# A helical minibinder against a Pseudomonadota acyltransferase

## The starting design and how it sat

The target was an acyltransferase from Pseudomonadota, possibly a single domain of the protein. All structures and binding outcomes here were computed, and none was checked by experiment.

Target sequence: MRNILKLDRAYPFPVALGARISNPDNLTFHPDNLDNFQSPGLYLQNFSGHVTLGHGCYLAPNVGIITANHDPRHPDTHLPAEDVVIGEHCWIGMNSVVLPGVILGPRTVVGAGSVVTRPFPEGNCIVAGAPARVIRRF

Starting binder, 64 residues: RSFKDLTADEFLDLLREFVRDFAGSKDPEEAREEMRERLEEYADEDDPDFEEYLELFYAQFFAR

Co-folded model of the target and the binder:
């Protein structure tokens, strides 16, 4: 393999210059997710944890999905990774962050600007806020 | 009518329509009023949650 450019992130599928996936091997997705990887500011921080995206998901601009938090006692290190699962037909609103270990059930809508700190595995709901809470169940 | 009457799939379909119609809009004030008019088709204007839902949709497209 040769990379004669300064762009060192070679992805096995299309990813926009403004998006970043730290490890494409730690990602499971359906082909209809490919448009999400064109979303500006998308950051999948999955160098050690796995991210699963169900079919039909929408990841709005500037969404972060994080599989390992920094250790607050040793800020240059990370706590053990926890996988993130985004269920089918979820909507992750712009400027939201999904934290390690989160499981979103099908048809979960994350309102813009939210920080999702815990699982919502039943789905069929709208969650919003920092930290996110259920604001509506369908 | 009320926003409480929407199913999850109907709500998601509306979000998808709004991406098509409002993503990349250059006039946030005009877009907000268009969103209000569209949402009035789904809930009465005096629905006590109307402004909260308008803000939910608006914030998806116009960051602060």
């Amino acid at each position: 393999m040769r990379n004669i450019l300064k762009l060192d992130r070679a992805y096995p599928f299309p990813v926009a210059l403004g998006a970043r996936i730290s490890n494409p091997d730690n990602l499971t997705f359906h082909p209809d997710n490919l448009d999400n990887f064109q979303s500006p500011g998308l950051y999948l921080q999955n160098f050690s944890g796995h991210v699963t995206l169900g079919h039909g998901c929408y990841l709005a601009p500037n969404v972060g999905i994080i599989t390992a938090n920094h250790d607050p006692r040793h800020p240059d290190t990370h706590l053990p990774a926890e996988d993130v699962v985004i269920g089918e037909h979820c909507w992750i609103g712009m400027n939201s962050v999904v934290l390690p270990g989160v499981i979103l059930g099908p048809r979960t809508v994350v309102g813009a600007g939210s920080v999702v700190t815990r699982p919502f595995p039943e789905g069929n709901c709208i969650v919003a806020g920092a930290p996110a809470r259920v604001i509506r169940r369908f | 009518r009320s926003f409480k009457d929407l199913t999850a799939d109907e709500f998601l379909d509306l979000l998808r329509e709004f991406v098509r119609d409002f993503a990349g809009s250059k006039d946030p004030e005009e877009a907000r009023e268009e969103m209000r008019e569209r949402l009035e088709e789904y809930a009465d204007e005096d629905d006590p949650d109307f402004e909260e839902y308008l803000e939910l949709f608006y914030a998806q497209f116009f960051a602060r």

The binder met a surface of strands and loops. Along its first helix, Ala8, Phe11, Leu12, Leu15 and Val19 covered a largely hydrophobic stretch running from the target's Phe138 and Arg107, across Ile126 and Val109, to Trp91. Phe3, Lys4 and Leu6, in the binder's N-terminal loop, made backbone hydrogen bonds to the target's Arg136. From the third helix, Tyr53 also hydrogen-bonded to Arg136, while Gln60 hydrogen-bonded to Trp91 and rested against the target's Ala112.

## The N-terminal loop, first helix and rim

The first candidate combined F3N, K4S and L12F and was predicted to bind far worse than the start. Binder residues 3 and 4 had bonded to the target's Arg136, and Leu12 had lain against Arg107 and Val109. Afterward the binder could not be placed reliably, leaving no contacts from which to identify the responsible substitution.

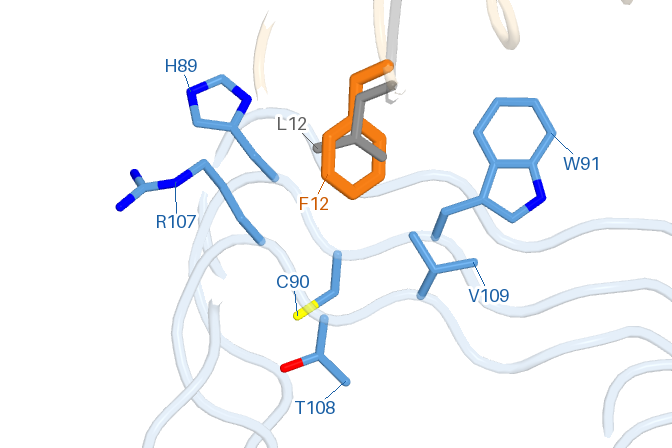
L12F beside the target's His89, Trp91, Arg107 and Val109, with the old side chain gray, the new one orange and target residues blue. In every panel, a dashed line is a polar contact in that particular model; the discussion ignores those that don't recur across predictions.

R16H with A63I left predicted binding about the same. Arg16, on the first helix, had only grazed the target's Gly56, His89 and Trp91, whereas histidine settled against Tyr58 and Trp91. The binder's Leu12 also reached His89. Near the C-terminus, residue 63 stayed at the fringe of the target's Met94 and Asn95. The added ring contacts brought no evident benefit.

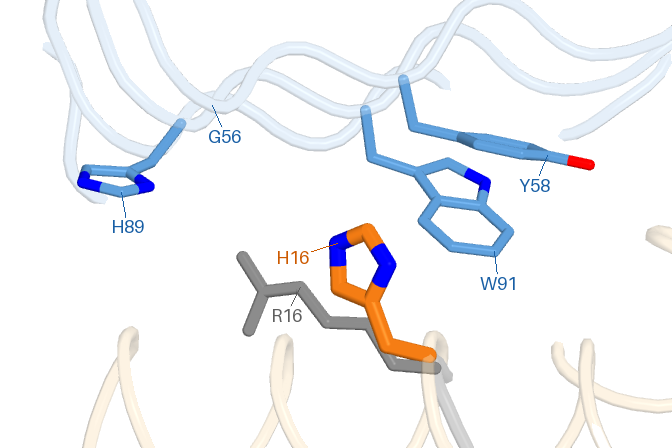
R16H near the target's Gly56, Tyr58, His89 and Trp91.

With F3Y, K4V and L12A, the binder was predicted to bind far worse. No dependable placement emerged for the loop at Arg136 or for the rest of the binder. Alanine may have left a gap over the target's Val109, but the loop substitutions could also have been responsible.

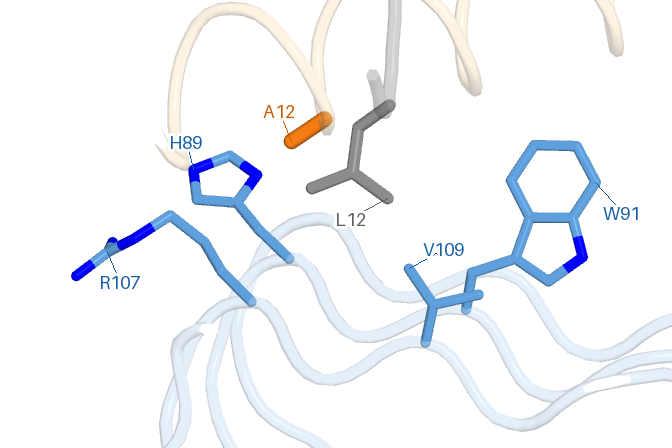
L12A with the target's His89, Trp91, Arg107 and Val109.

E52R, alone on the third helix, made no appreciable difference to predicted binding. Glutamate and arginine both just brushed the target's Ile135, suggesting that charge mattered little at this rim position.

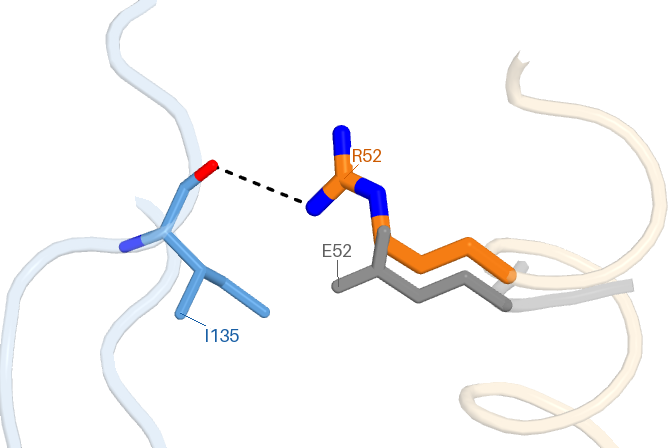
E52R next to the target's Ile135.

T7L and R16E together were predicted to bind far worse. The binder's Thr7 had lightly touched the target's Phe138, and Arg16 had skirted Gly56, His89 and Trp91. The new complex was too uncertain to read, and those faint original contacts did not explain so large a drop.

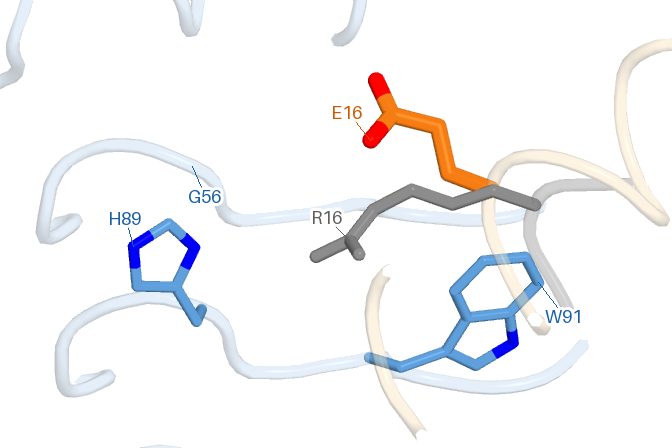
R16E near the target's Gly56, His89 and Trp91.

## Around the target's Trp91

The V19R candidate was predicted to bind far better and became the running best. Valine, on the first helix, had reached only the target's Trp91, while arginine lay against both Trp91 and Tyr58. The binder's Phe61 also came into contact with Trp91. Arginine's long chain and flat, charged tip suit aromatic faces, which plausibly explained the gain from this single substitution.

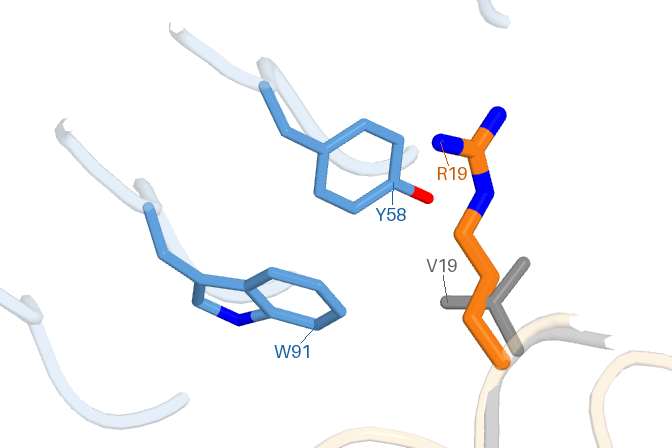
V19R with the target's Tyr58 and Trp91.

Adding F3D, R16I and Q60N gave a candidate predicted to bind far worse than the new running best. Asp3 had no lasting contact with the target, and the backbone bonds from binder residues 3 and 4 to Arg136 disappeared, although Asp5 formed a salt bridge there. Ile16 merely grazed Trp91. The shorter Asn60 still bonded to Trp91 and lay against it, but lost glutamine's bond to the backbone of the target's Ala112. Either the loosened loop or the shorter reach could have contributed.

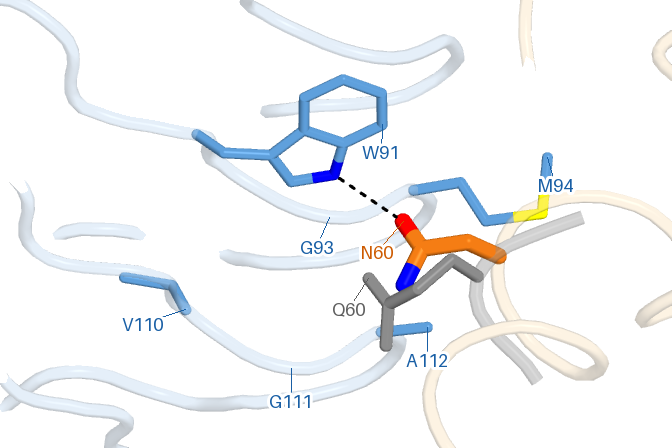
Q60N among the target's Trp91, Gly93, Met94, Gly111 and Ala112.

L15Y alone was predicted to bind far worse. Tyrosine on the first helix met the same target residues as leucine, Trp91 and Val109, while the binder's Leu56 shifted from Ile126 to Ile135. A bulky ring with a polar hydroxyl probably fitted this greasy spot poorly and displaced neighboring packing.

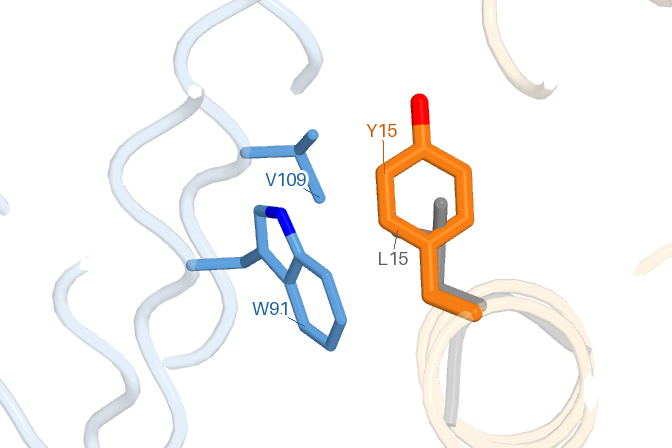
L15Y with the target's Trp91 and Val109.

## The hydrophobic strands and Arg136

Predicted binding was better with A8V and L56F, and this candidate became the running best. Val8 kept alanine's contacts with the target's Arg107 and Phe138 and added Asn124. On the third helix, Leu56 had rested on Ile126, whereas phenylalanine spread across Val109, Gly111, Ile126 and Ile135. The binder's Gln60 lost its hydrogen bond to Trp91. Fuller coverage of the surface apparently outweighed that loss, though the two substitutions' shares could not be separated.

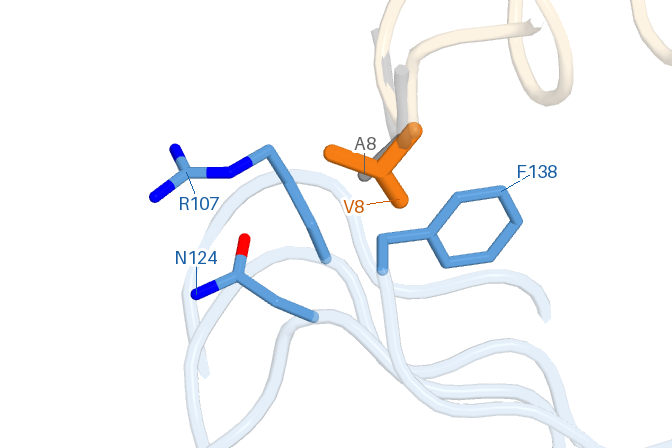
A8V beside the target's Arg107, Asn124 and Phe138.

The candidate carrying L15F, F56W and F61Q was predicted to bind far worse. The binder's Leu15 and Phe61 had both contacted Trp91, and Phe56 had covered the strands, but the model now found no trustworthy arrangement. Crowding from the larger rings was one possible cause, and replacing an aromatic partner of Trp91 with a polar one was another.

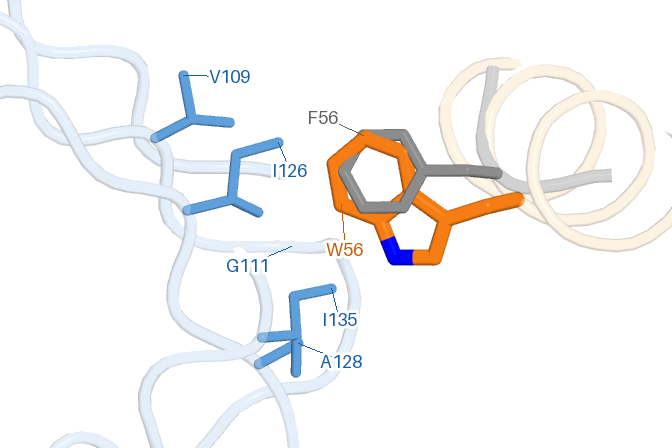
F56W with the target's Val109, Gly111, Ile126, Ala128 and Ile135.

L6K, L15E and Y53E were together predicted to bind far worse. Binder residues 3, 4 and 6 all lost their backbone bonds to Arg136, and Lys6 only skimmed Phe138. Glu15 retained Trp91 but lost Val109, and the binder's Gln60 no longer nestled against Ala112. Glu53 replaced tyrosine's hydrogen bond to Arg136 with a salt bridge. That pairing seemingly could not offset a detached loop and a charge placed on hydrophobic surface.

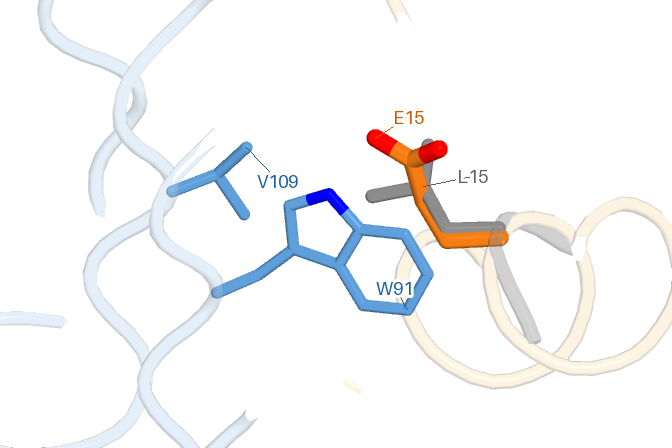
L15E beside the target's Trp91 and Val109.

## The interface margins and the N-terminal loop

T7L, R16Y and A59S left predicted binding essentially unchanged, so none was kept. Tyr16 replaced arginine's glancing contacts with packing against the target's Tyr58 and Trp91 and a hydrogen bond to the Gly56 backbone. Residue 7 still only brushed Phe138, residue 59 remained marginal to Met94 and Ala112, and the binder's Val8 lost Asn124. Because T7L was tolerated here, R16E became the likelier cause of the earlier T7L/R16E result, although the surrounding sequence differed.

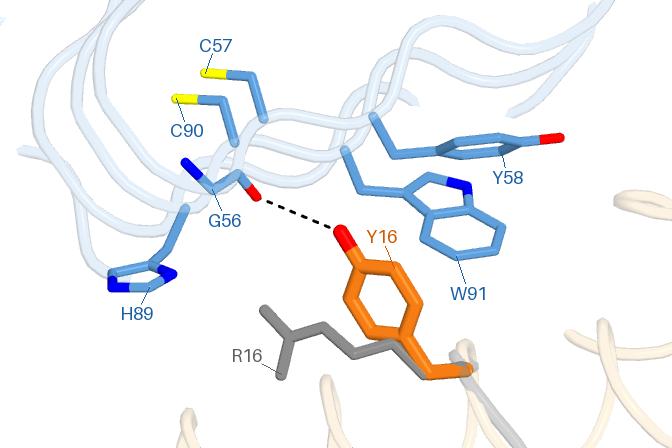
R16Y with the target's Gly56, Tyr58, His89 and Trp91.

The pair T7Y and F62N was predicted to bind far worse. Tyr7 touched the target's Phe138 as faintly as threonine had, and Asn62, in the C-terminal loop, lost phenylalanine's slight contact with Met94. These small differences did not account for the outcome, and an effect on the binder's own fold remained possible.

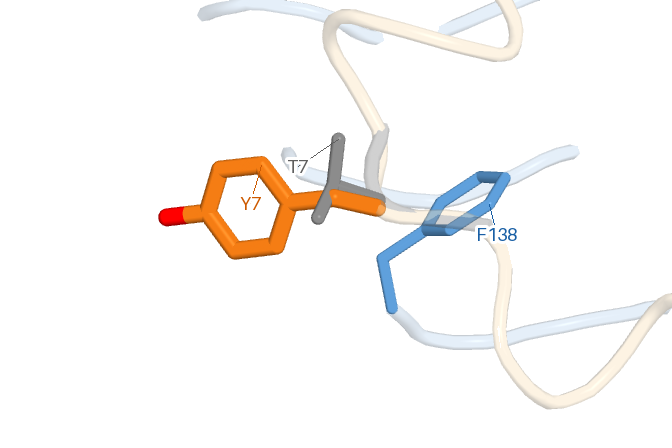
T7Y next to the target's Phe138.

K4S by itself was predicted to bind about as well as the running best and was not retained. Serine preserved the hydrogen bond to the target's Arg136, as might be expected of a backbone interaction. This pointed toward F3N or L12F as the source of the first candidate's drop.

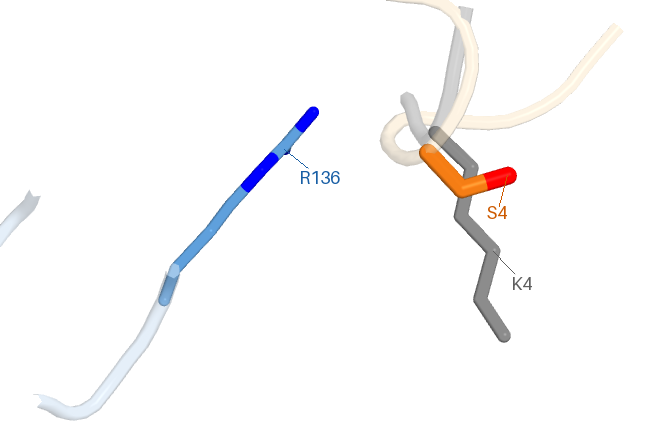
K4S beside the target's Arg136.

## The first helix over Val109

With F11A, E30G and A59H, the binder was predicted to bind better, and all three entered the running best. Ala11 kept the target's Phe138 but gave up phenylalanine's contacts with Val109 and Ile126. Residue 30, on the second helix, had no persistent target contact before or after, and His59 only edged Met94 and Ala112, as alanine had. The contacts did not explain the improvement. Alanine may have made room for the binder's Phe56 on the same strands, but no substitution was tested alone.

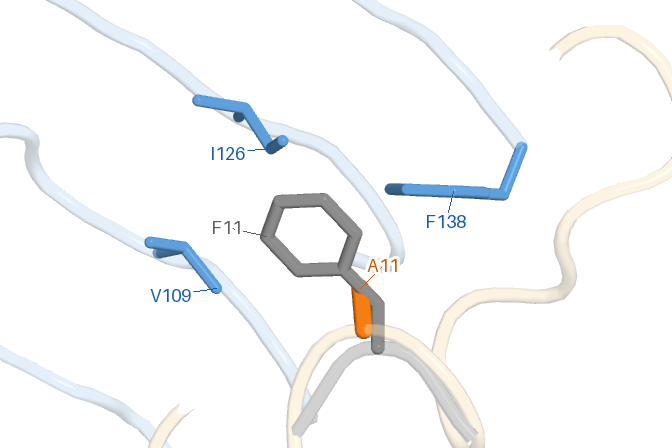
F11A with the target's Val109, Ile126 and Phe138.

L12F with F61M was predicted to bind worse. Phe12 kept leucine's contacts with the target's Arg107 and Val109, and Met61 stayed against Trp91. The binder's Asp9 gained a salt bridge to Arg107 and its Ala63 met Met94, while Val8 lost Asn124. Extra bulk at position 12 or the missing ring at 61 may have impaired the fit. L12F was at least compatible with a defined complex here, casting more suspicion on F3N in the first candidate.

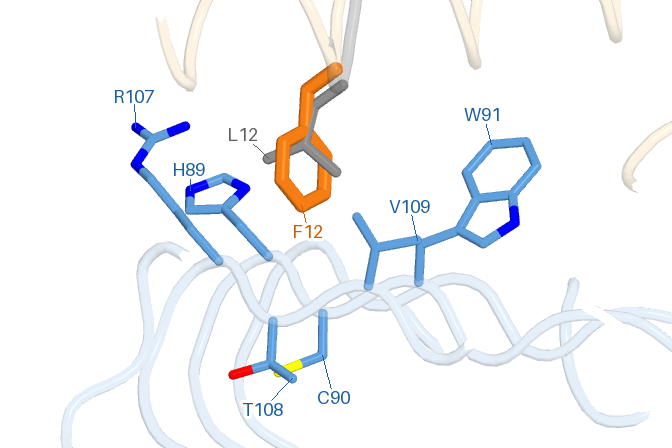
L12F among the target's His89, Trp91, Arg107 and Val109.

## The resulting complex

The best design overall carried A8V, F11A, V19R, E30G, L56F and A59H. It was predicted to bind far better than the start, with a confidently modelled interface.

Final binder: RSFKDLTVDEALDLLREFRRDFAGSKDPEGAREEMRERLEEYADEDDPDFEEYLEFFYHQFFAR

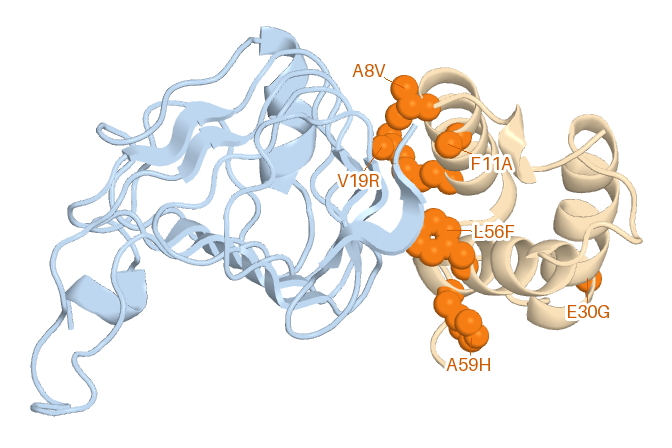
The whole final complex, with the target pale blue, the binder pale orange and side chains that differ from the start as orange spheres.

## What the target wanted from a binder

The predictions favored closely fitted packing from the target's Tyr58 and Trp91 across to Phe138. The clearest evidence supported arginine at binder position 19, reaching Tyr58 and Trp91, and leucine at 15, over Trp91 and Val109. Valine at 8 and phenylalanine at 56 were favored as a pair, and with them present, alanine sufficed at 11. Leu12, Gln60 and Phe61 completed the packing, though their replacements were tested only in combinations.

At the target's Arg136, the models favored backbone hydrogen bonds from binder residues 3, 4 and 6, supported by Tyr53. Position 4 tolerated serine, but every candidate that replaced Phe3 or Leu6 alongside other residues was predicted to bind far worse.

The predictions argued against tyrosine at 15 and, less directly, against phenylalanine or charge there and glutamate at 16. They gave no reason to trade the loop's backbone bonds for salt bridges to Arg136. Reversing the charge at 52 changed little, as did candidates adding ring contacts at 16, so additional contacts alone were a poor guide to predicted binding.